User: What surface does this minibinder cover on its target, the (S)-ureidoglycine aminohydrolase cupin domain-containing protein from Methylobacterium?

Target: MGIVKQLITTSGPLLAYMSAVPLLRMVPFWQRPAPPLLDGPVQRTVDFPAVQPPAEPYAWPRAQVLSGNPVQTATYIYTSPDSLFAAGIWTCEVGKFRIDFGRAEFIQILEGVVIVTDAEGASRTYRAGDAFVTPKGFSGTWDVIEPIKKHFTWYGSGE

Starting binder: GSVDEKSPRFKKEVKRYMSLGFTREQAKKLYVFAHNHNMIAKELTKEELDKLLAVIQRQEARQ

A model of the two together, with the target as the first chain:
């Protein structure tokens, strides 16, 4: 009764105009003005080296090792300024271990052979030239049959 | 970093590392490393944390 009666007395044509113009107009992305050129350091590509630089080896947690001695290395080639994106090189010696992924991770196998088994017991064998994703929350085993070298990327906080 | 320092998991694990004798700064570095490498699904032992800290310190010394 209050505000609606005031709007009705204002004018019907004005109400129609207000409902048709501002909310239904969208500027397509190709008609938007280009952003100004940035003044700052040129952003460049970051190369992955053909040979991994010397990297400090580390052991997988003993309670999660099922066989062998899957000693690993990791080299972070790029980490975003907010630390939510990373890309790098990972190696792993022969062994079988449990692993849970806290982030979705893209993986490109460059060398070696691994059998990846999920929480339901389904297995896949990956070798040089293969790529796959471990989704966030993947839980399972990695059975490294031949020493692995992979390129990887992940995104997120891992919580 | 990519780690939420206000999360219950961060607080619990950093407190546990400090109770094992690590400084707060060392405990944070250990948590970040373990988190980034998918290690924190199971509790790391003091022996494992000592070894990981040595890895982290050697990496830092190379810079």
């Amino acid at each position: 009764m209050g505000i609606v009666k005031q709007l009705i007395t204002t004018s019907g044509p004005l109400l129609a105009y207000m409902s048709a113009v501002p909310l239904l107009r969208m500027v397509p992305f190709w008609q938007r003005p280009a952003p100004p050129l940035l003044d700052g350091p040129v952003q460049r590509t970051v190369d992955f080296p053909a040979v991994q630089p010397p990297a400090e080896p580390y052991a997988w947690p003993r309670a999660q090792v099922l066989s062998g001695n899957p000693v690993q290395t990791a080299t972070y080639i790029y980490t975003s300024p907010d630390s939510l994106f990373a890309a790098g090189i990972w190696t792993c010696e022969v062994g079988k271990f449990r692993i849970d992924f806290g982030r979705a991770e893209f993986i490109q196998i460059l060398e070696g052979v691994v059998i990846v088994t999920d929480a339901e017991g389904a297995s896949r064998t990956y070798r040089a030239g293969d790529a796959f994703v471990t989704p966030k929350g993947f839980s399972g085993t990695w059975d490294v049959i031949e020493p692995i070298k992979k390129h990887f990327t992940w995104y997120g906080s891992g919580e | 970093g990519s780690v939420d320092e206000k999360s219950p998991r961060f607080k619990k694990e950093v407190k546990r590392y400090m109770s094992l004798g690590f400084t707060r700064e060392q405990a944070k570095k250990l948590y970040v490393f373990a988190h980034n490498h998918n290690m924190i699904a199971k509790e790391l032992t003091k022996e494992e944390l000592d070894k990981l800290l040595a890895v982290i310190q050697r990496q830092e010394a190379r810079q």

Expert: It covers a stretch rich in prolines and aromatic rings, neighboring strands and loops bearing charged side chains, and the target's C-terminal tail. All structures and binding outcomes here are computed, not measured. Each mutant is compared with the working design, the best so far.

User: Does phenylalanine in place of Asn36 improve or worsen binding?

Expert: It greatly worsens predicted binding. Asn36, in the binder's second helix, hydrogen-bonds to target Arg103 and, through its backbone, target Tyr76. The mutant has no reliable placement, perhaps because a bulky ring cannot fit this polar spot.

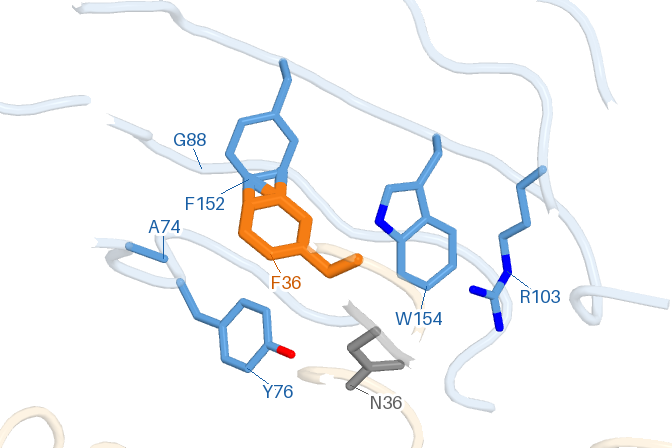
Phenylalanine in place of Asn36 near target Tyr76, Arg103 and Trp154, with the old side chain gray, the new orange and target residues blue. Throughout, dashed lines are the polar contacts of just the one model drawn; only those that persist from model to model count as bonds in the text.

User: Is asparagine in place of Ser2 a gain or a loss?

Expert: Seemingly neither; the prediction is a wash. This N-terminal residue gives up its hydrogen bond to target Arg103 but still bonds to target Ser83, which may compensate.

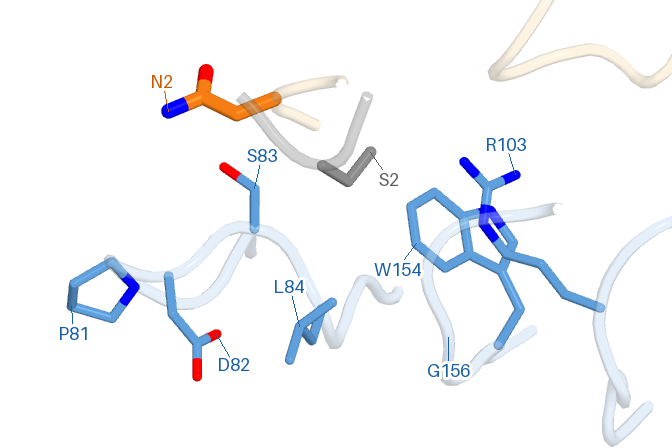
Asparagine in place of Ser2, near target Ser83 and Arg103.

User: With tyrosine in place of Met39, is the binder more or less sticky?

Expert: Far less sticky, as modelled. Met39, in the loop after the second helix, nestles against target Tyr58, Trp60 and Pro61. No dependable pose emerges with tyrosine, suggesting that this patch needs methionine's flexibility.

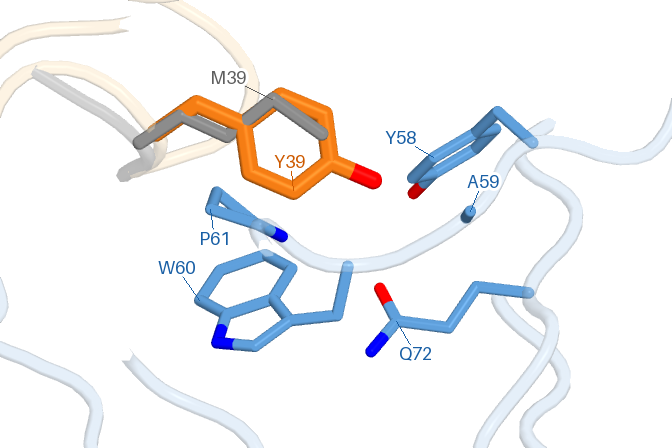
Tyrosine in place of Met39, overlaid on the earlier pose beside target Tyr58, Trp60 and Pro61.

User: Does methionine in place of His37 improve or worsen binding?

Expert: It worsens predicted binding sharply. His37, ending the second helix, rests against target Tyr58 and hydrogen-bonds to it. Losing that polar ring may explain why the mutant's placement is uncertain.

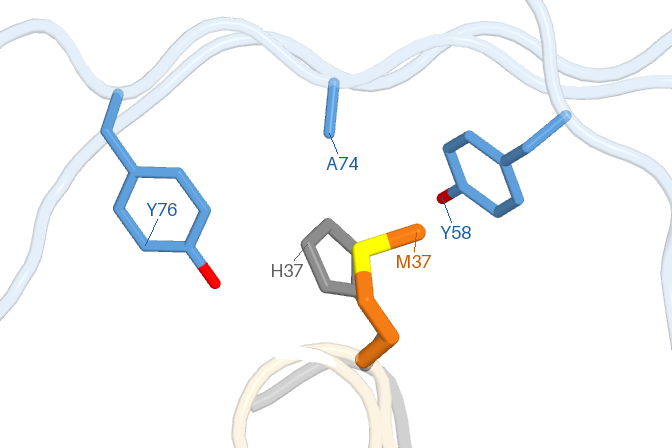
Methionine in place of His37, overlaid on the earlier pose near target Tyr58 and Tyr76.

User: Is tyrosine in place of Ser7 a gain or a loss?

Expert: A large predicted loss, with no trustworthy pose. Ser7, just before the first helix, only grazes target Glu159, so its contacts do not explain this.

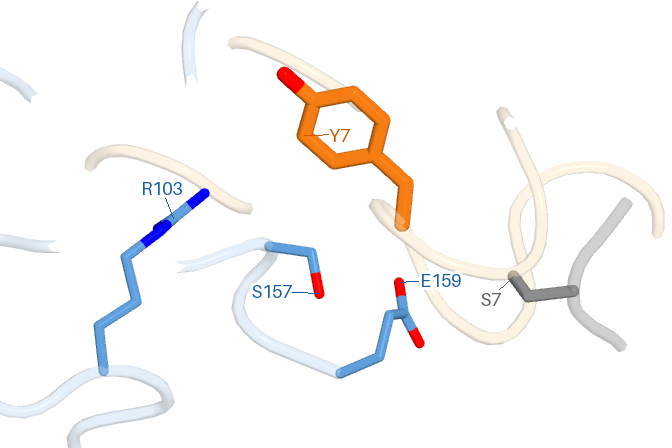
Tyrosine in place of Ser7, overlaid on the earlier pose near target Glu159.

User: With glutamate in place of Pro8, serine in place of Asn36 and phenylalanine in place of Val55, how does stickiness change?

Expert: It is predicted to fall steeply, and the pose becomes uncertain. Pro8, in the first helix, has no consistent partner, Asn36 bonds to target Arg103, and Val55, in the third helix, meets target Glu56 and Tyr58. No single change can be blamed.

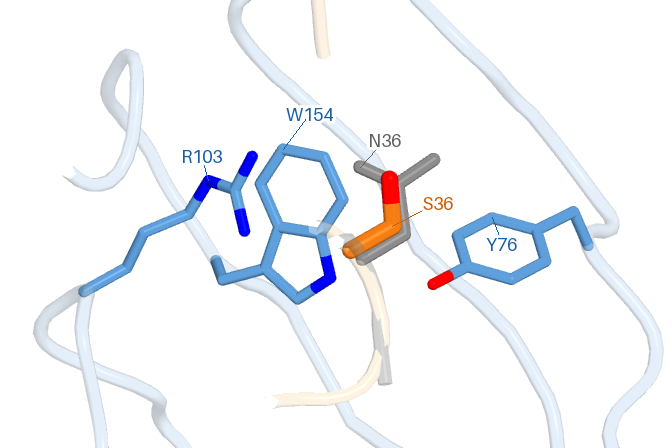
Serine in place of Asn36, overlaid on the earlier pose near target Tyr76 and Arg103.

User: Does serine in place of His35 improve or worsen binding?

Expert: Neither; it looks neutral in the model. This second-helix position loses hydrogen bonds to target Arg103 and Ser157, while binder Ser2 gains a backbone bond to that arginine, possibly offsetting them.

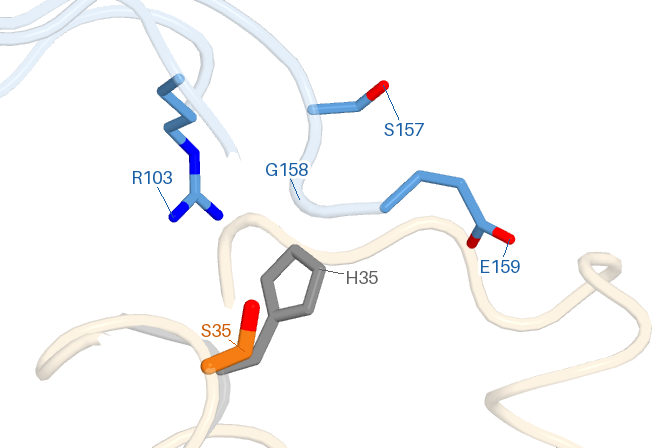
Serine in place of His35, near target Arg103 and Ser157.

User: Are aspartate in place of Gly1, aspartate in place of Ser2 and glutamate in place of Lys42 together a gain or a loss?

Expert: A predicted gain, and this becomes the working design. Asp2 lies against target Asp82 and Ser83 without serine's hydrogen bonds, Asp1 has no steady partner, and loop residue 42 leaves target Gln64. The binder shifts, and its Asn38 gains hydrogen bonds to target Glu105 and the backbone of target Asp100. That reseating may supply the benefit, though no change is isolated.

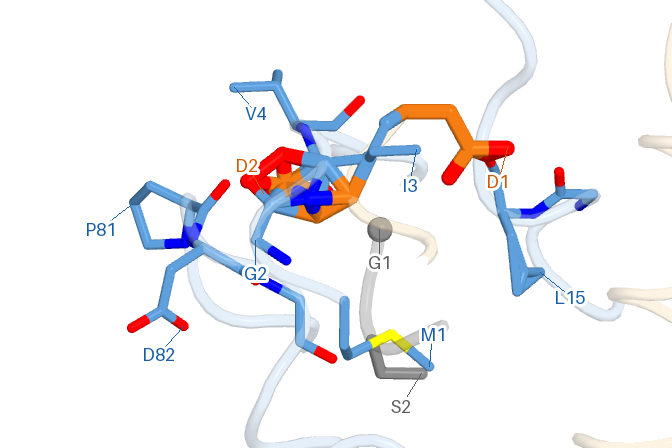
Aspartates in place of Gly1 and Ser2 near target Asp82 and Ser83, with the old binder overlaid on the new pose.

User: With aspartate in place of Glu48, is the binder more or less sticky?

Expert: Stickier, by prediction, so the change is kept. Either side chain, in the third helix, touches target Pro61 and hydrogen-bonds to the backbone of target Arg62. The unchanged contacts offer no explanation, though a shorter chain may sacrifice less freedom on binding.

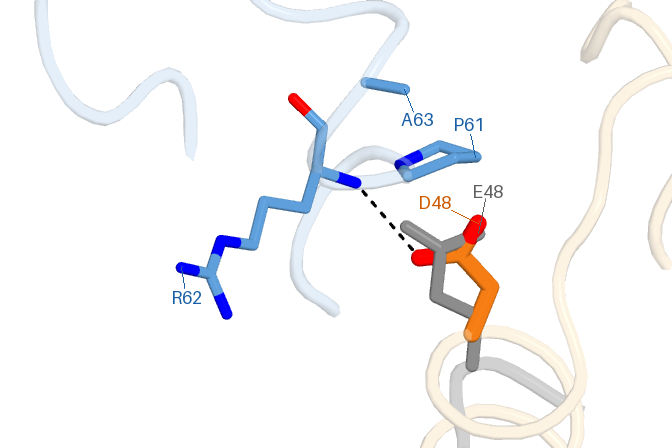
Aspartate in place of Glu48, beside target Pro61 and Arg62.

User: Does serine in place of Asp2 improve or worsen binding?

Expert: It improves predicted binding and joins the working design. Asp2 by now only brushes target Asp82 and Ser83, whereas the restored serine hydrogen-bonds to target Arg103 and fits against target Ser83 and Trp154. Binder Asp4 and Tyr31 also gain bonds to the target's tail. A small hydroxyl group apparently sits better here than a carboxylate.

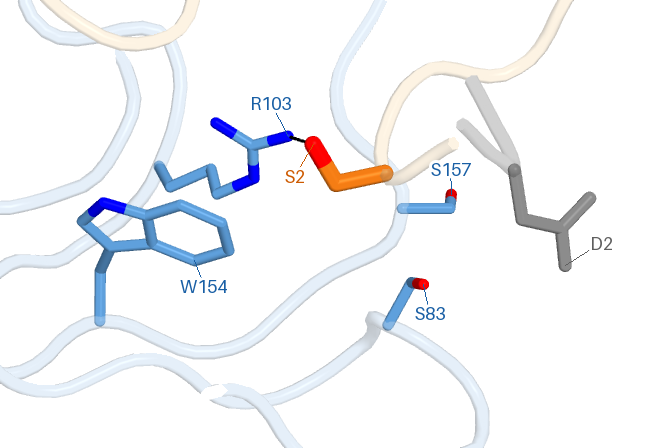
Serine in place of Asp2 near target Ser83, Arg103 and Trp154, with the old binder overlaid on the new pose.

User: Are asparagine in place of Asp1, threonine in place of Asn36 and glutamate in place of Lys51 a gain or a loss?

Expert: Seemingly neither, as computed. Residue 1 still only skims target Ser83. Thr36 loses the bonds to target Tyr76 and Arg103, while Glu51, in the third helix, gains a salt bridge to target Arg62. These effects may cancel, and the changes are not kept.

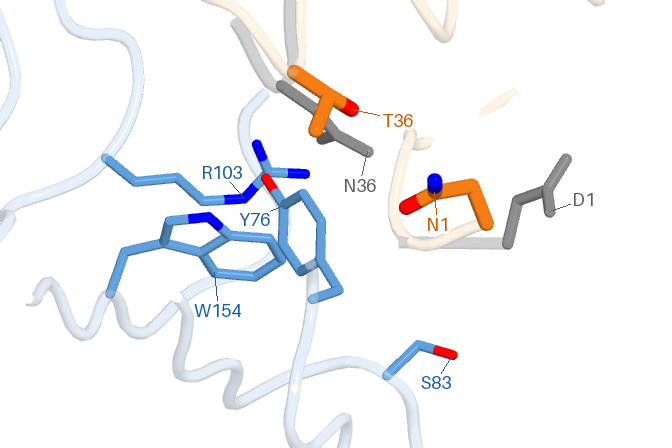
Threonine in place of Asn36 and asparagine in place of Asp1, near target Tyr76, Ser83 and Arg103.

User: With threonine in place of Ser2, threonine in place of Asn38 and histidine in place of Glu43, how does stickiness change?

Expert: The binder is expected to be far less sticky. Thr2 keeps serine's contacts, but in the central loop Thr38 loses the bond to target Glu105, and His43 the salt bridge to target Arg98. Either loss could outweigh a new bridge from binder Arg9 to target Asp100.

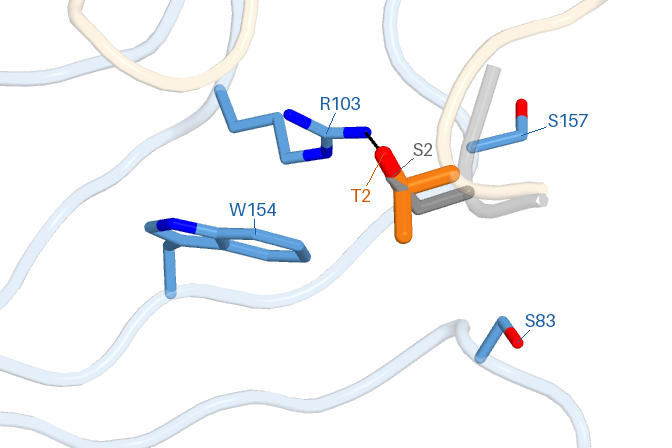
Threonine in place of Ser2, near target Ser83, Arg103 and Trp154.

User: Does leucine in place of Met39 improve or worsen binding?

Expert: It worsens modelled binding greatly. The binder adopts a different pose, with Leu39 against target Ile115 instead of the aromatic patch. Since tyrosine also fares badly, methionine's unbranched shape probably matters beyond its hydrophobicity.

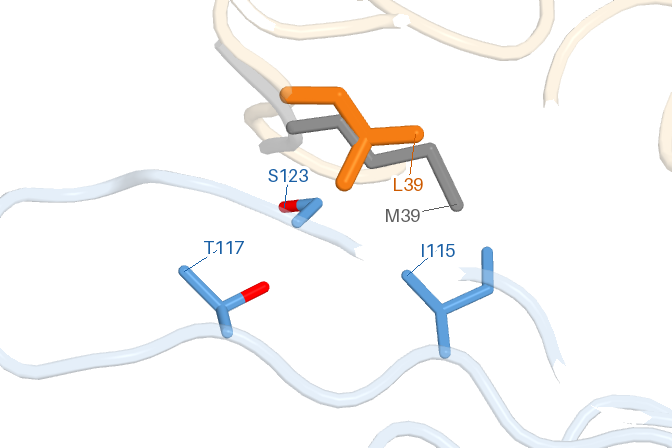
Leucine in place of Met39 near target Ile115, with the old binder overlaid on the new pose.

User: Are leucine in place of Ile40, tyrosine in place of Glu43 and tyrosine in place of Arg58 a gain or a loss?

Expert: A heavy predicted loss, with no convincing placement. In the working design, loop residue Ile40 lies against target Gln64, Arg98 and Asp100, while Glu43 and third-helix Arg58 pair with target Arg98 and Glu56, respectively. Uncharged tyrosines cannot replace those salt bridges, a plausible but unisolated cause.

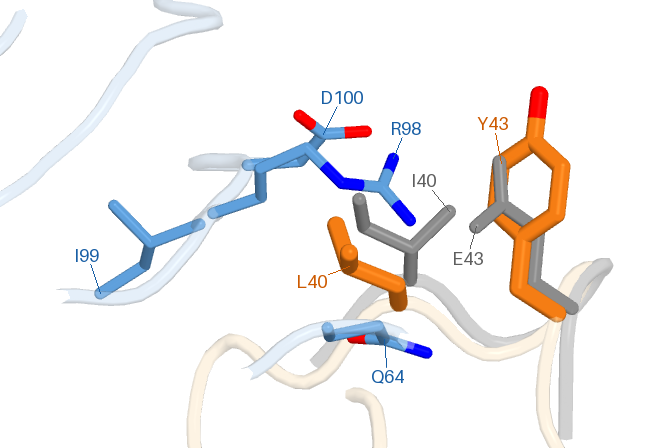
Leucine in place of Ile40 and tyrosine in place of Glu43, overlaid on the earlier pose near target Gln64, Arg98 and Asp100.

User: With aspartate in place of Glu47, is the binder more or less sticky?

Expert: Less sticky, the model predicts. This third-helix position loses its salt bridge to target Arg62, probably because aspartate cannot reach. Binder Asp4 and Tyr31 also lose their bonds to the target's tail.

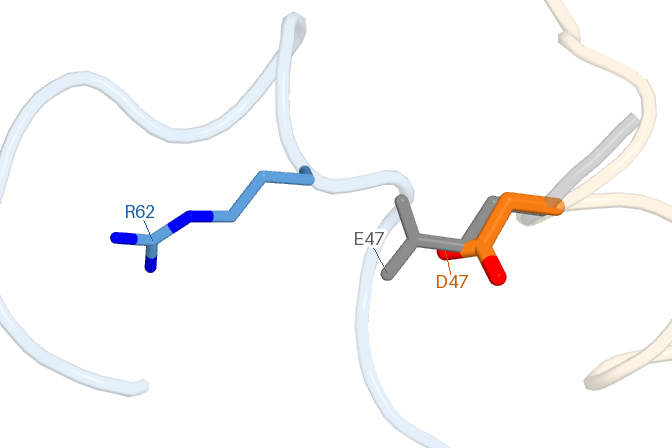
Aspartate in place of Glu47, near target Arg62.

User: Does isoleucine in place of His35 improve or worsen binding?

Expert: Neither; predicted binding is about level. Isoleucine stays against target Gly158 and Glu159 but drops histidine's hydrogen bond to the latter's backbone. As with serine, histidine's bonding seems dispensable.

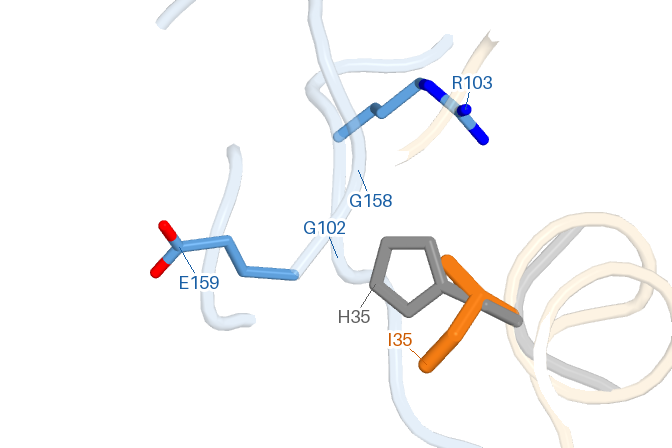
Isoleucine in place of His35, near target Gly158 and Glu159.

User: Are asparagine in place of Tyr31, isoleucine in place of Asp48 and methionine in place of binder Arg62 a gain or a loss?

Expert: A large predicted loss, leaving the pose unresolved. In the working design, second-helix Tyr31 bonds to the backbone of target Glu159, Asp48 bonds to that of target Arg62, and the binder's own Arg62, in the third helix, pairs with target Glu56. Removing any of these polar groups could contribute.

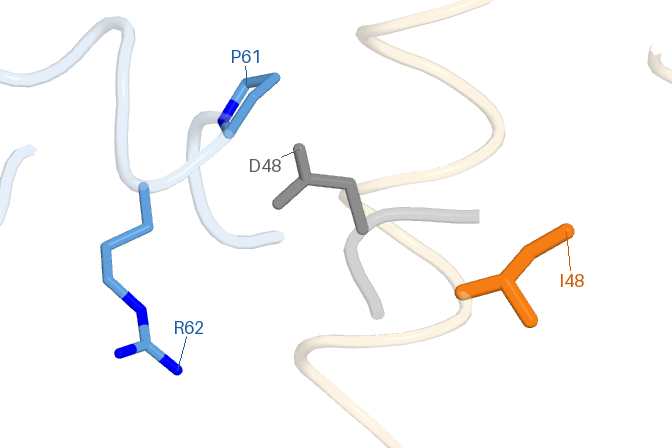
Isoleucine in place of Asp48, overlaid on the earlier pose near target Pro61 and Arg62.

User: Which design ranks highest, and what does this target want?

Expert: The best has aspartate in place of Gly1, glutamate in place of Lys42 and aspartate in place of Glu48. It is predicted to bind far better than the start, with a confidently modelled interface.

Final binder: DSVDEKSPRFKKEVKRYMSLGFTREQAKKLYVFAHNHNMIAEELTKEDLDKLLAVIQRQEARQ

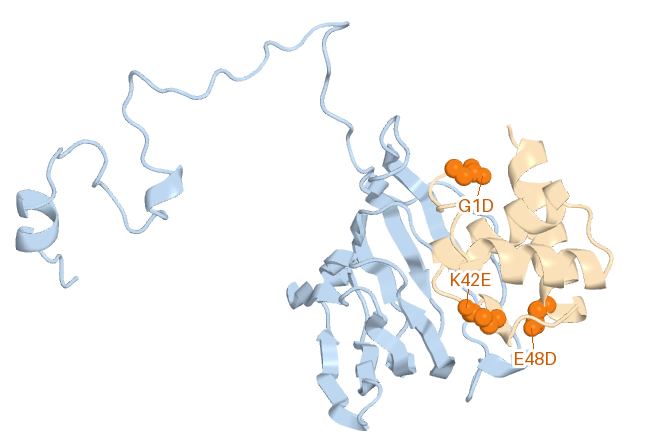
The final complex, with the target pale blue, the binder pale orange and side chains differing from the start as orange spheres.

The predictions favor flexible Met39 against target Tyr58, Trp60 and Pro61, with the ring of binder His37 alongside. They favor compact polar residues nearby: binder Ser2 and Asn36 at target Arg103 and, less certainly, Asn38 at target Glu105. Acid length matters around target Arg62, with longer Glu47 reaching its side chain and shorter Asp48 preferred at its backbone.

Salt bridges from binder Glu43 to target Arg98, and from binder Arg58 and Arg62 to target Glu56, look worth keeping, though they are altered only in combinations. Binder position 35 is tolerant. The predictions disfavor large aromatics at binder positions 7, 36 and 39, methionine at 37, leucine at 39 and aspartate at 47.